# Side-chain swaps in a nanobody against a fungal cupin

A tyrosine, the only aromatic residue of the binding site, sits beside a leucine in a loop of the target, a cupin type-1 domain-containing protein from Polyporaceae.

Target sequence: MLTQALKQLALAAFVAFAALPTSAKDALQVTAIVGKDMKSTVECWTLDQEYMNVRGMKIQHIGDLTKATYTEMPSDKDFEQGLYTAPNLQFFVIIEGNATITFPTSDEILHVKQGLLYAATDNAATSELGHITVVRAGSRILQLPFKDGVIPEHTSIPGECGKAASQPVRDEL

Starting nanobody: QVQLVESGGGLVQAGGSLRLSCAASGSLADANHVGWYRQAPGKQRELVAAITKSGRTYYADSVKGRFTLSRDNAKNTVYLQMNSLKPEDTAVYYCNVAKDLSYWGQGTQVTVSS

Modelled complex:
Amino acid sequence: MLTQALKQLALAAFVAFAALPTSAKDALQVTAIVGKDMKSTVECWTLDQEYMNVRGMKIQHIGDLTKATYTEMPSDKDFEQGLYTAPNLQFFVIIEGNATITFPTSDEILHVKQGLLYAATDNAATSELGHITVVRAGSRILQLPFKDGVIPEHTSIPGECGKAASQPVRDEL
Amino acid sequence: QVQLVESGGGLVQAGGSLRLSCAASGSLADANHVGWYRQAPGKQRELVAAITKSGRTYYADSVKGRFTLSRDNAKNTVYLQMNSLKPEDTAVYYCNVAKDLSYWGQGTQVTVSS
């Protein structure tokens, strides 16, 4: 009787073991607006820290989010933020709606899609001009600042995630 | 909350000059960006000129060498000096101040006749 109960506890431990991380090969990719050489541009980040795939559920820890904000944009017309450097190093998600981000220093255009995780790190220390933002009327936005302004570990490649490398940048370095 | 009032627009012949002014109801010293945009009929609003918090200036390629952005922090006023005006400069010009949020003026019409 008692030895069978211990056997049941050991089986429960094996079930918990099945939830352990399997691989970083499917790690979350995040399109990020970054400051590079004092200019804002787009990169594709791969976040692979604390990544798990549990029976097809792709679970990525994205850090502590103690100062998150939820914003409902005015519904009467598109919201023109204009030229702006990121005041916070953050992730963001457009829960509903979309936005367009353009850059005064290049021909890049980022169409921010509903439901995807993005990052913005082009603050005044890393980008002189920032980026230009227009948000579709009635959009709903979740903003997720990094704890203590610490950028999550990542690898990066130029350009938006899921696209081939863009045409060469037009600016002279 | 910042209120912005533009002035100095009007009708001018090509090659002429105008000076736009933007009076702000609050301090401009802590703004992320201060500048001017323009919007022609049927087109998107475009950045014309900006001054950053660090004091660096930006000009769109279409206006470089012709337009000069300045500010007077004592008067909380931003100026756009527009020289050698062309018909394609015809637009509503908007003052913009970016702090935590962006603030916009109501716009002033600039019309450049050929």

All structures and outcomes here were computed, not measured. Numbering runs sequentially along each chain rather than by an antibody scheme.

The nanobody's framework met target residues E80, G82 and L83, while CDR1 and CDR3 gathered around target Y84 and CDR2 reached target P104, E128 and L129. Each variant was compared with its parent, the best design so far. Swapped residues always belong to the binder, and their contact partners to the target.

## A50->R, A98->S and S102->T

A50 in CDR2 grazed target L83. In CDR3, A98 rested on Y84 and S102 hydrogen-bonded to Q81. The variant was predicted to bind far more weakly. It gave no reliable pose, so contacts could not explain the loss.

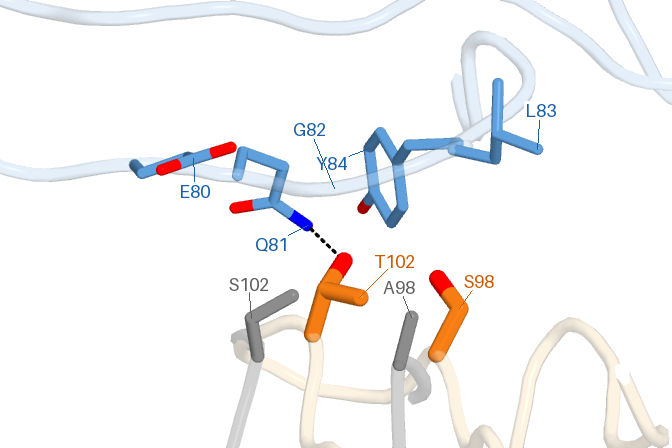
S102->T and A98->S near target Q81 and Y84, with old side chains gray, new ones orange and target residues blue. Only one of the repeated predictions is pictured each time, with dashes for its possible hydrogen bonds; a bond that most other predictions lack is treated as absent in the text.

## S54->N and R56->V

In CDR2, S54 brushed target E128 and R56 formed a salt bridge with it. Predicted binding became far tighter, and this variant became the parent. V56 lay against E128, N54 had no stable partner, and binder A98 and K99 loosened from Y84. A compact side chain at 56 may have been worth more than a flexible arginine's charge pairing.

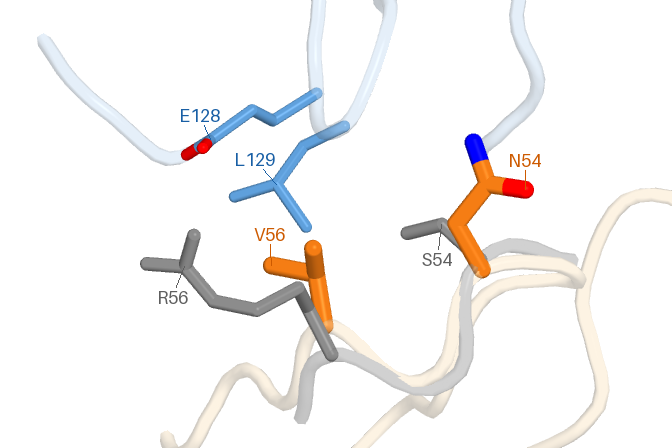
R56->V and S54->N beside target E128 and L129.

## H33->D, K99->T and L101->P

H33 in CDR1 leaned on target L83 and Y84 and hydrogen-bonded to the L129 backbone. K99 skimmed Q81 and Y84, and L101 skimmed F79 and Q81. Much weaker binding was predicted, with no dependable pose. Carboxylate beside two leucines, or proline constraining CDR3, could have been responsible.

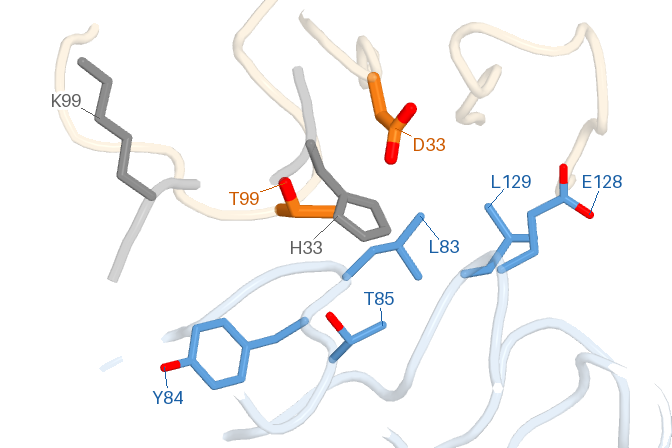
H33->D and K99->T near target L83, Y84 and L129.

## H33->I, A98->S and L101->F

H33 bridged target L83, Y84 and L129, whereas A98 and L101 made only glancing contacts around Q81. This variant was predicted to bind more tightly and was carried forward. I33 nestled against L83 and L129, S98 hydrogen-bonded to the L83 backbone, and F101 grazed Y84. Binder T52 and N54 gained hydrogen bonds to E128, while N32 lost its bonds to T85. Isoleucine plausibly suited the two leucines, though its contribution was not isolated.

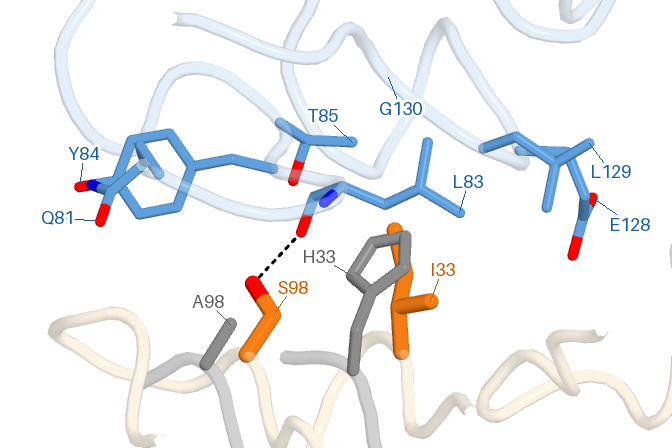
H33->I and A98->S with target L83, Y84 and L129.

## N32->Y, I33->V and S102->L

N32 lightly touched target T85 and A124, I33 contacted both leucines, and S102 lay on Q81 while hydrogen-bonding to the G82 backbone. The prediction was for far weaker binding, and no trustworthy pose emerged. Leucine lacks serine's hydroxyl and valine has less reach than isoleucine, so either could have contributed.

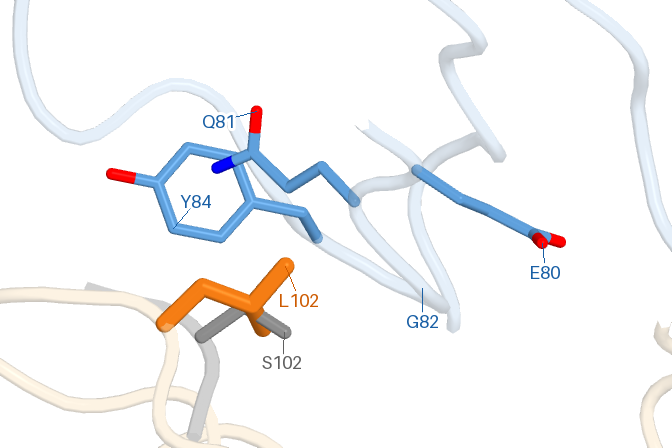
S102->L beside target Q81 and G82.

## N32->D, S98->W and S102->G

N32 grazed target T85 and A124, while S98 and S102 hydrogen-bonded to the backbones of L83 and G82, respectively. Predicted binding hardly changed, and the parent stayed. W98 spread over Q81, Y84 and P87, but D32 and G102 contacted little, and binder D100 lost its backbone bond to Y84. The added packing may have offset the lost hydrogen bonds.

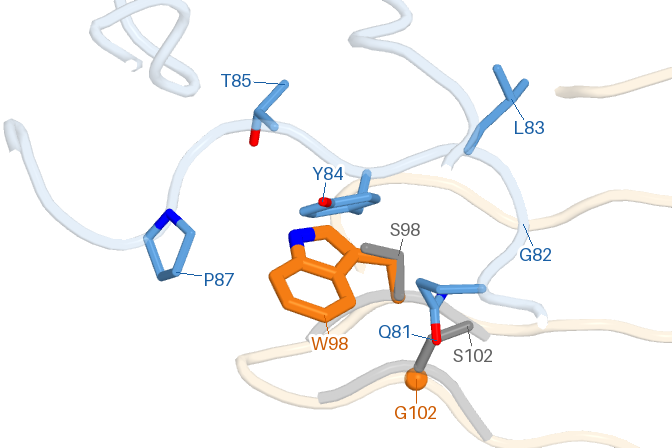
S98->W and S102->G near target Q81, Y84 and P87.

## I51->E, T52->S and K53->R

Of these CDR2 residues, only T52 steadily engaged the target, hydrogen-bonding to E128 and lying against it and L129. Tighter binding was predicted, making this the new parent. S52 kept the E128 contacts, E51 brushed L129, and R53 found no lasting partner. Binder N32 regained a bond to T85, while Y58 left L129 and S98 lost its bond to L83. These contacts did not clearly explain the gain.

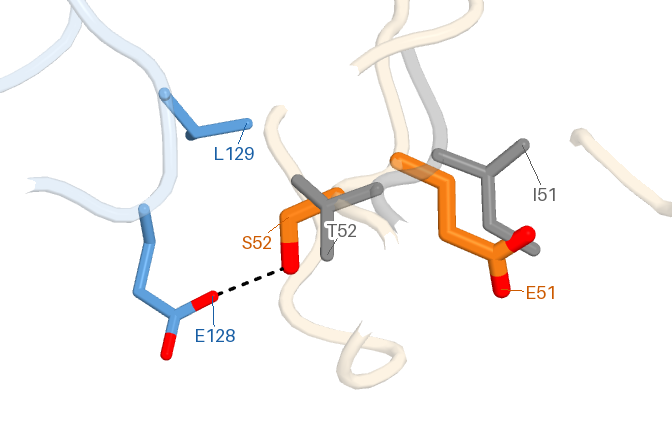
T52->S and I51->E beside target E128 and L129.

## N54->E, Y58->R and D100->Y

N54 hydrogen-bonded to target E128, Y58 rested on P104, and the D100 backbone bonded to Y84. The variant was predicted to bind much more weakly. R58 engaged P104 and L129, and Y100 reached P87, but neither E54 nor binder S52 bonded to E128. Repulsion between the two glutamates was one plausible cause.

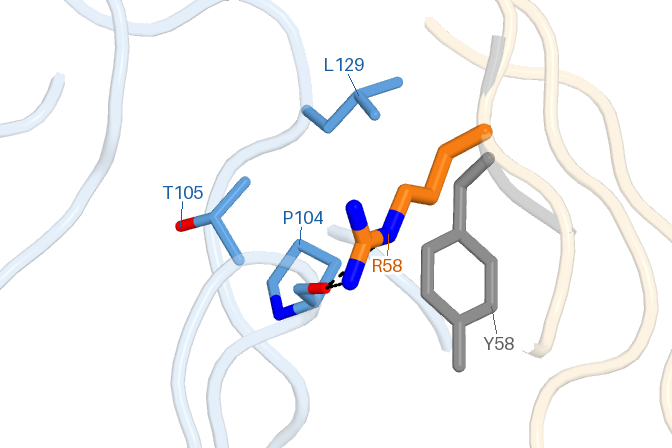
Y58->R near target P104 and L129.

## I33->M, V56->W and Y58->I

I33 sat against target L83 and L129, V56 against E128, and Y58 against P104. Predicted binding weakened sharply. All three replacements kept those partners, but binder L47 lost its packing with I132, and N54 its packing with E128. The altered shapes may have disturbed the fit nearby.

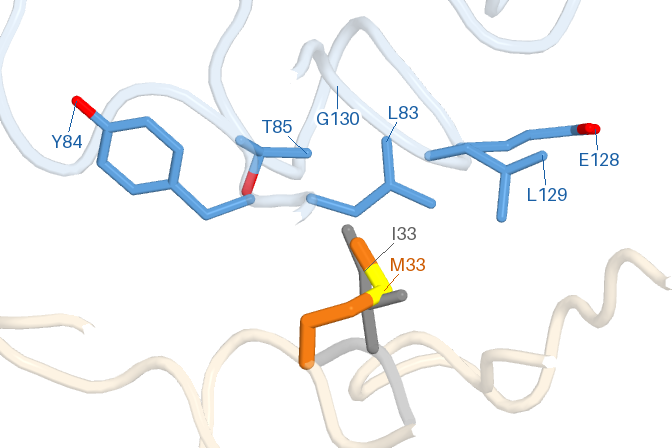
I33->M among target L83, Y84 and L129.

## N54->S and D100->G

The N54 side chain hydrogen-bonded to target E128, and the D100 backbone to Y84. This variant was predicted to bind about as tightly as the parent, which was retained. S54 preserved the E128 bond, while G100 only skimmed Y84 and P87. Another small, neutral donor apparently served at 54.

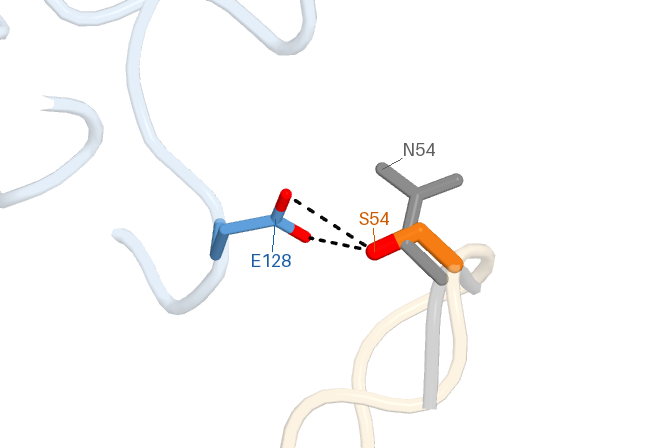
N54->S beside target E128.

## N54->H, N96->G and S98->N

N54 engaged target E128, while N96 and S98 in CDR3 made faint contacts around L83. Far weaker binding was predicted. Yet H54 kept the E128 bond and N98 gained contacts with L83 and Y84, although binder N32 lost its bond to T85. The contacts explained little; glycine at 96 may have loosened the base of CDR3.

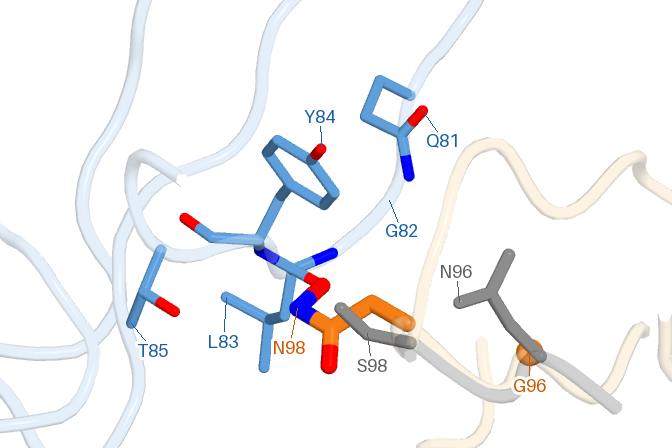
S98->N and N96->G near target G82, L83 and Y84.

## V56->R and S102->D

V56 touched target E128, and S102 contacted Q81 and the G82 backbone. Together these swaps were predicted to weaken binding. D102 kept serine's contacts and R56 restored the salt bridge, but binder S52 lost its hydrogen bond to E128 and N54 its packing there. Arginine may have competed with its neighbours for the glutamate.

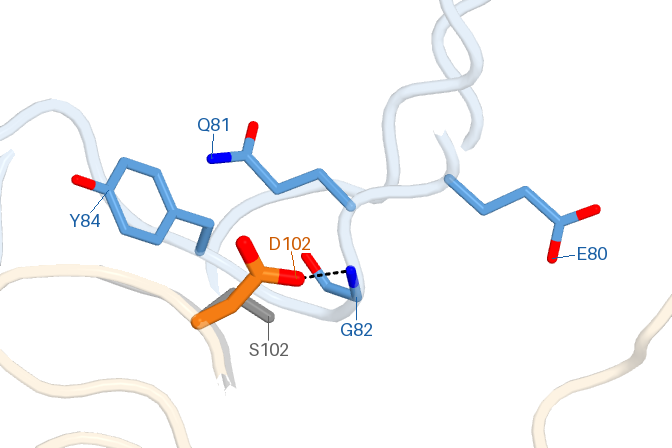
S102->D beside target E80, Q81 and G82.

## S52->H, V56->N and S102->L

S52 and V56 both met target E128, while S102 lay along Q81 and G82. The variant was predicted to bind far more weakly and could not be placed reliably. Larger side chains at the two serine positions may have crowded the interface.

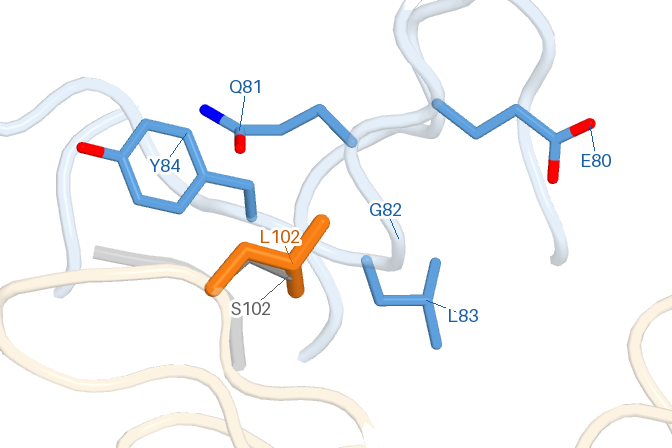
S102->L near target Q81 and G82, with the variant overlaid on the parent's pose.

## S98->G, K99->Q and D100->S

S98 and K99 only brushed the target around Y84, to which the D100 backbone hydrogen-bonded. Predicted binding was essentially unchanged, so the parent remained. The Y84 bond disappeared, while binder S102 added contacts with Q81 and G82. This stretch of CDR3 seemed tolerant of change.

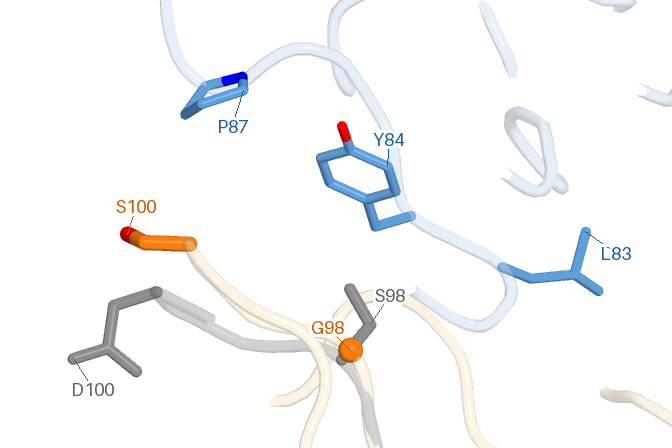
S98->G and D100->S near target L83, Y84 and P87.

## Y58->Q, N96->G and S102->N

Y58 leaned on target P104, N96 grazed G82 and L83, and S102 bonded to the G82 backbone. A large drop in predicted binding followed, with no credible pose to inspect. Losing the ring against proline, loosening CDR3 and enlarging residue 102 were all possible causes.

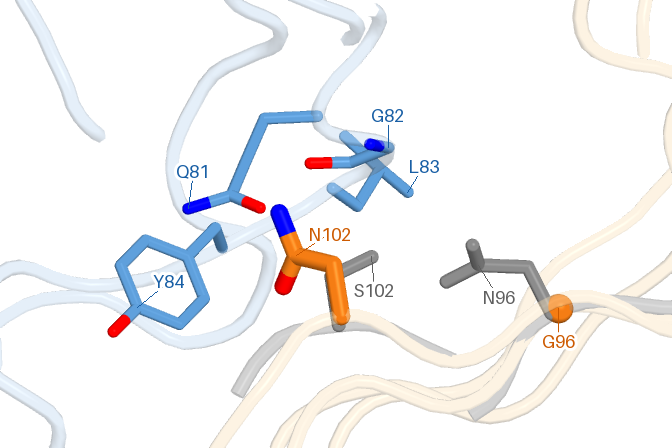
S102->N and N96->G near target Q81, G82 and L83, with the variant overlaid on the parent's pose.

## E51->D, V56->L and D100->Y

E51 skimmed target L129, V56 rested on E128, and the D100 backbone bonded to Y84. Weaker binding was predicted, although L56 and binder Y58 both reached L129 and Y100 added P87. D51 had no stable partner. The contacts offered no clear reason for the decline.

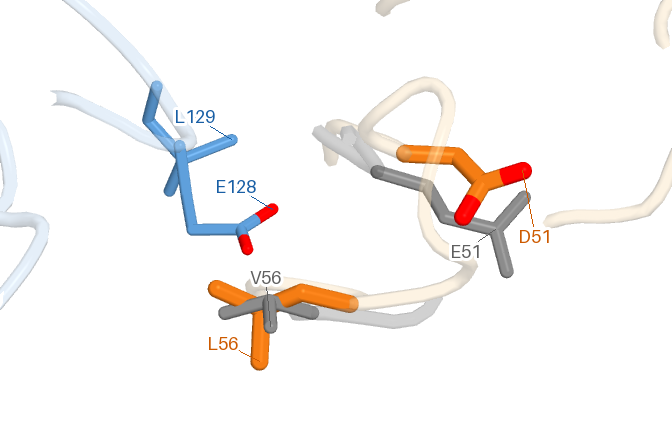
V56->L and E51->D beside target E128 and L129.

## The resulting design and what the target favors

The best design carried H33->I, I51->E, T52->S, K53->R, S54->N, R56->V, A98->S and L101->F. It was predicted to bind far more tightly than the start, with a confidently modelled interface.

Final nanobody: QVQLVESGGGLVQAGGSLRLSCAASGSLADANIVGWYRQAPGKQRELVAAESRNGVTYYADSVKGRFTLSRDNAKNTVYLQMNSLKPEDTAVYYCNVSKDFSYWGQGTQVTVSS

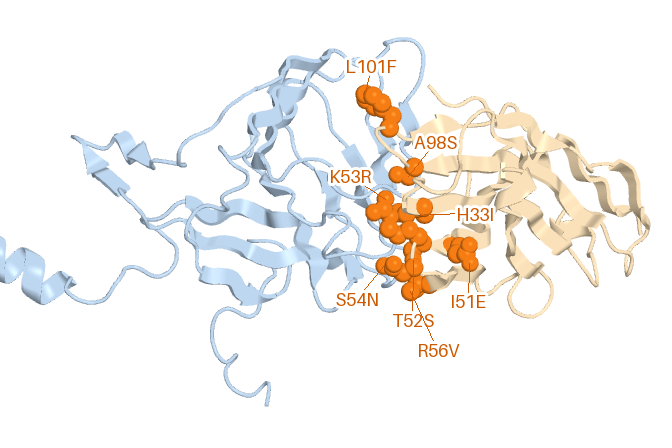
The final complex, with the target pale blue, the binder pale orange and side chains that differ from the start as orange spheres.

Part of the interface rested on framework residues that were never varied. Binder R45 formed a salt bridge with target E80, Y37 and W104 hydrogen-bonded to the backbones of L83 and E80, and L47 covered L83 and I132.

In the loops, the predictions favored isoleucine at binder position 33 against target L83 and L129, and tyrosine at 58 against P104. Around target E128, they preferred small, neutral hydrogen-bond donors at 52 and 54, with a compact valine at 56. Serine suited position 102 beside target Q81 and G82, while positions 98 to 100 allowed more variety.

The predictions argued against a bulky or positively charged residue at 56, acidic residues at 33 or 54, glycine at 96, and anything larger than serine at 102. Because every variant combined several swaps, these preferences remain inferences. Extra contacts alone, even a salt bridge, did not ensure tighter predicted binding.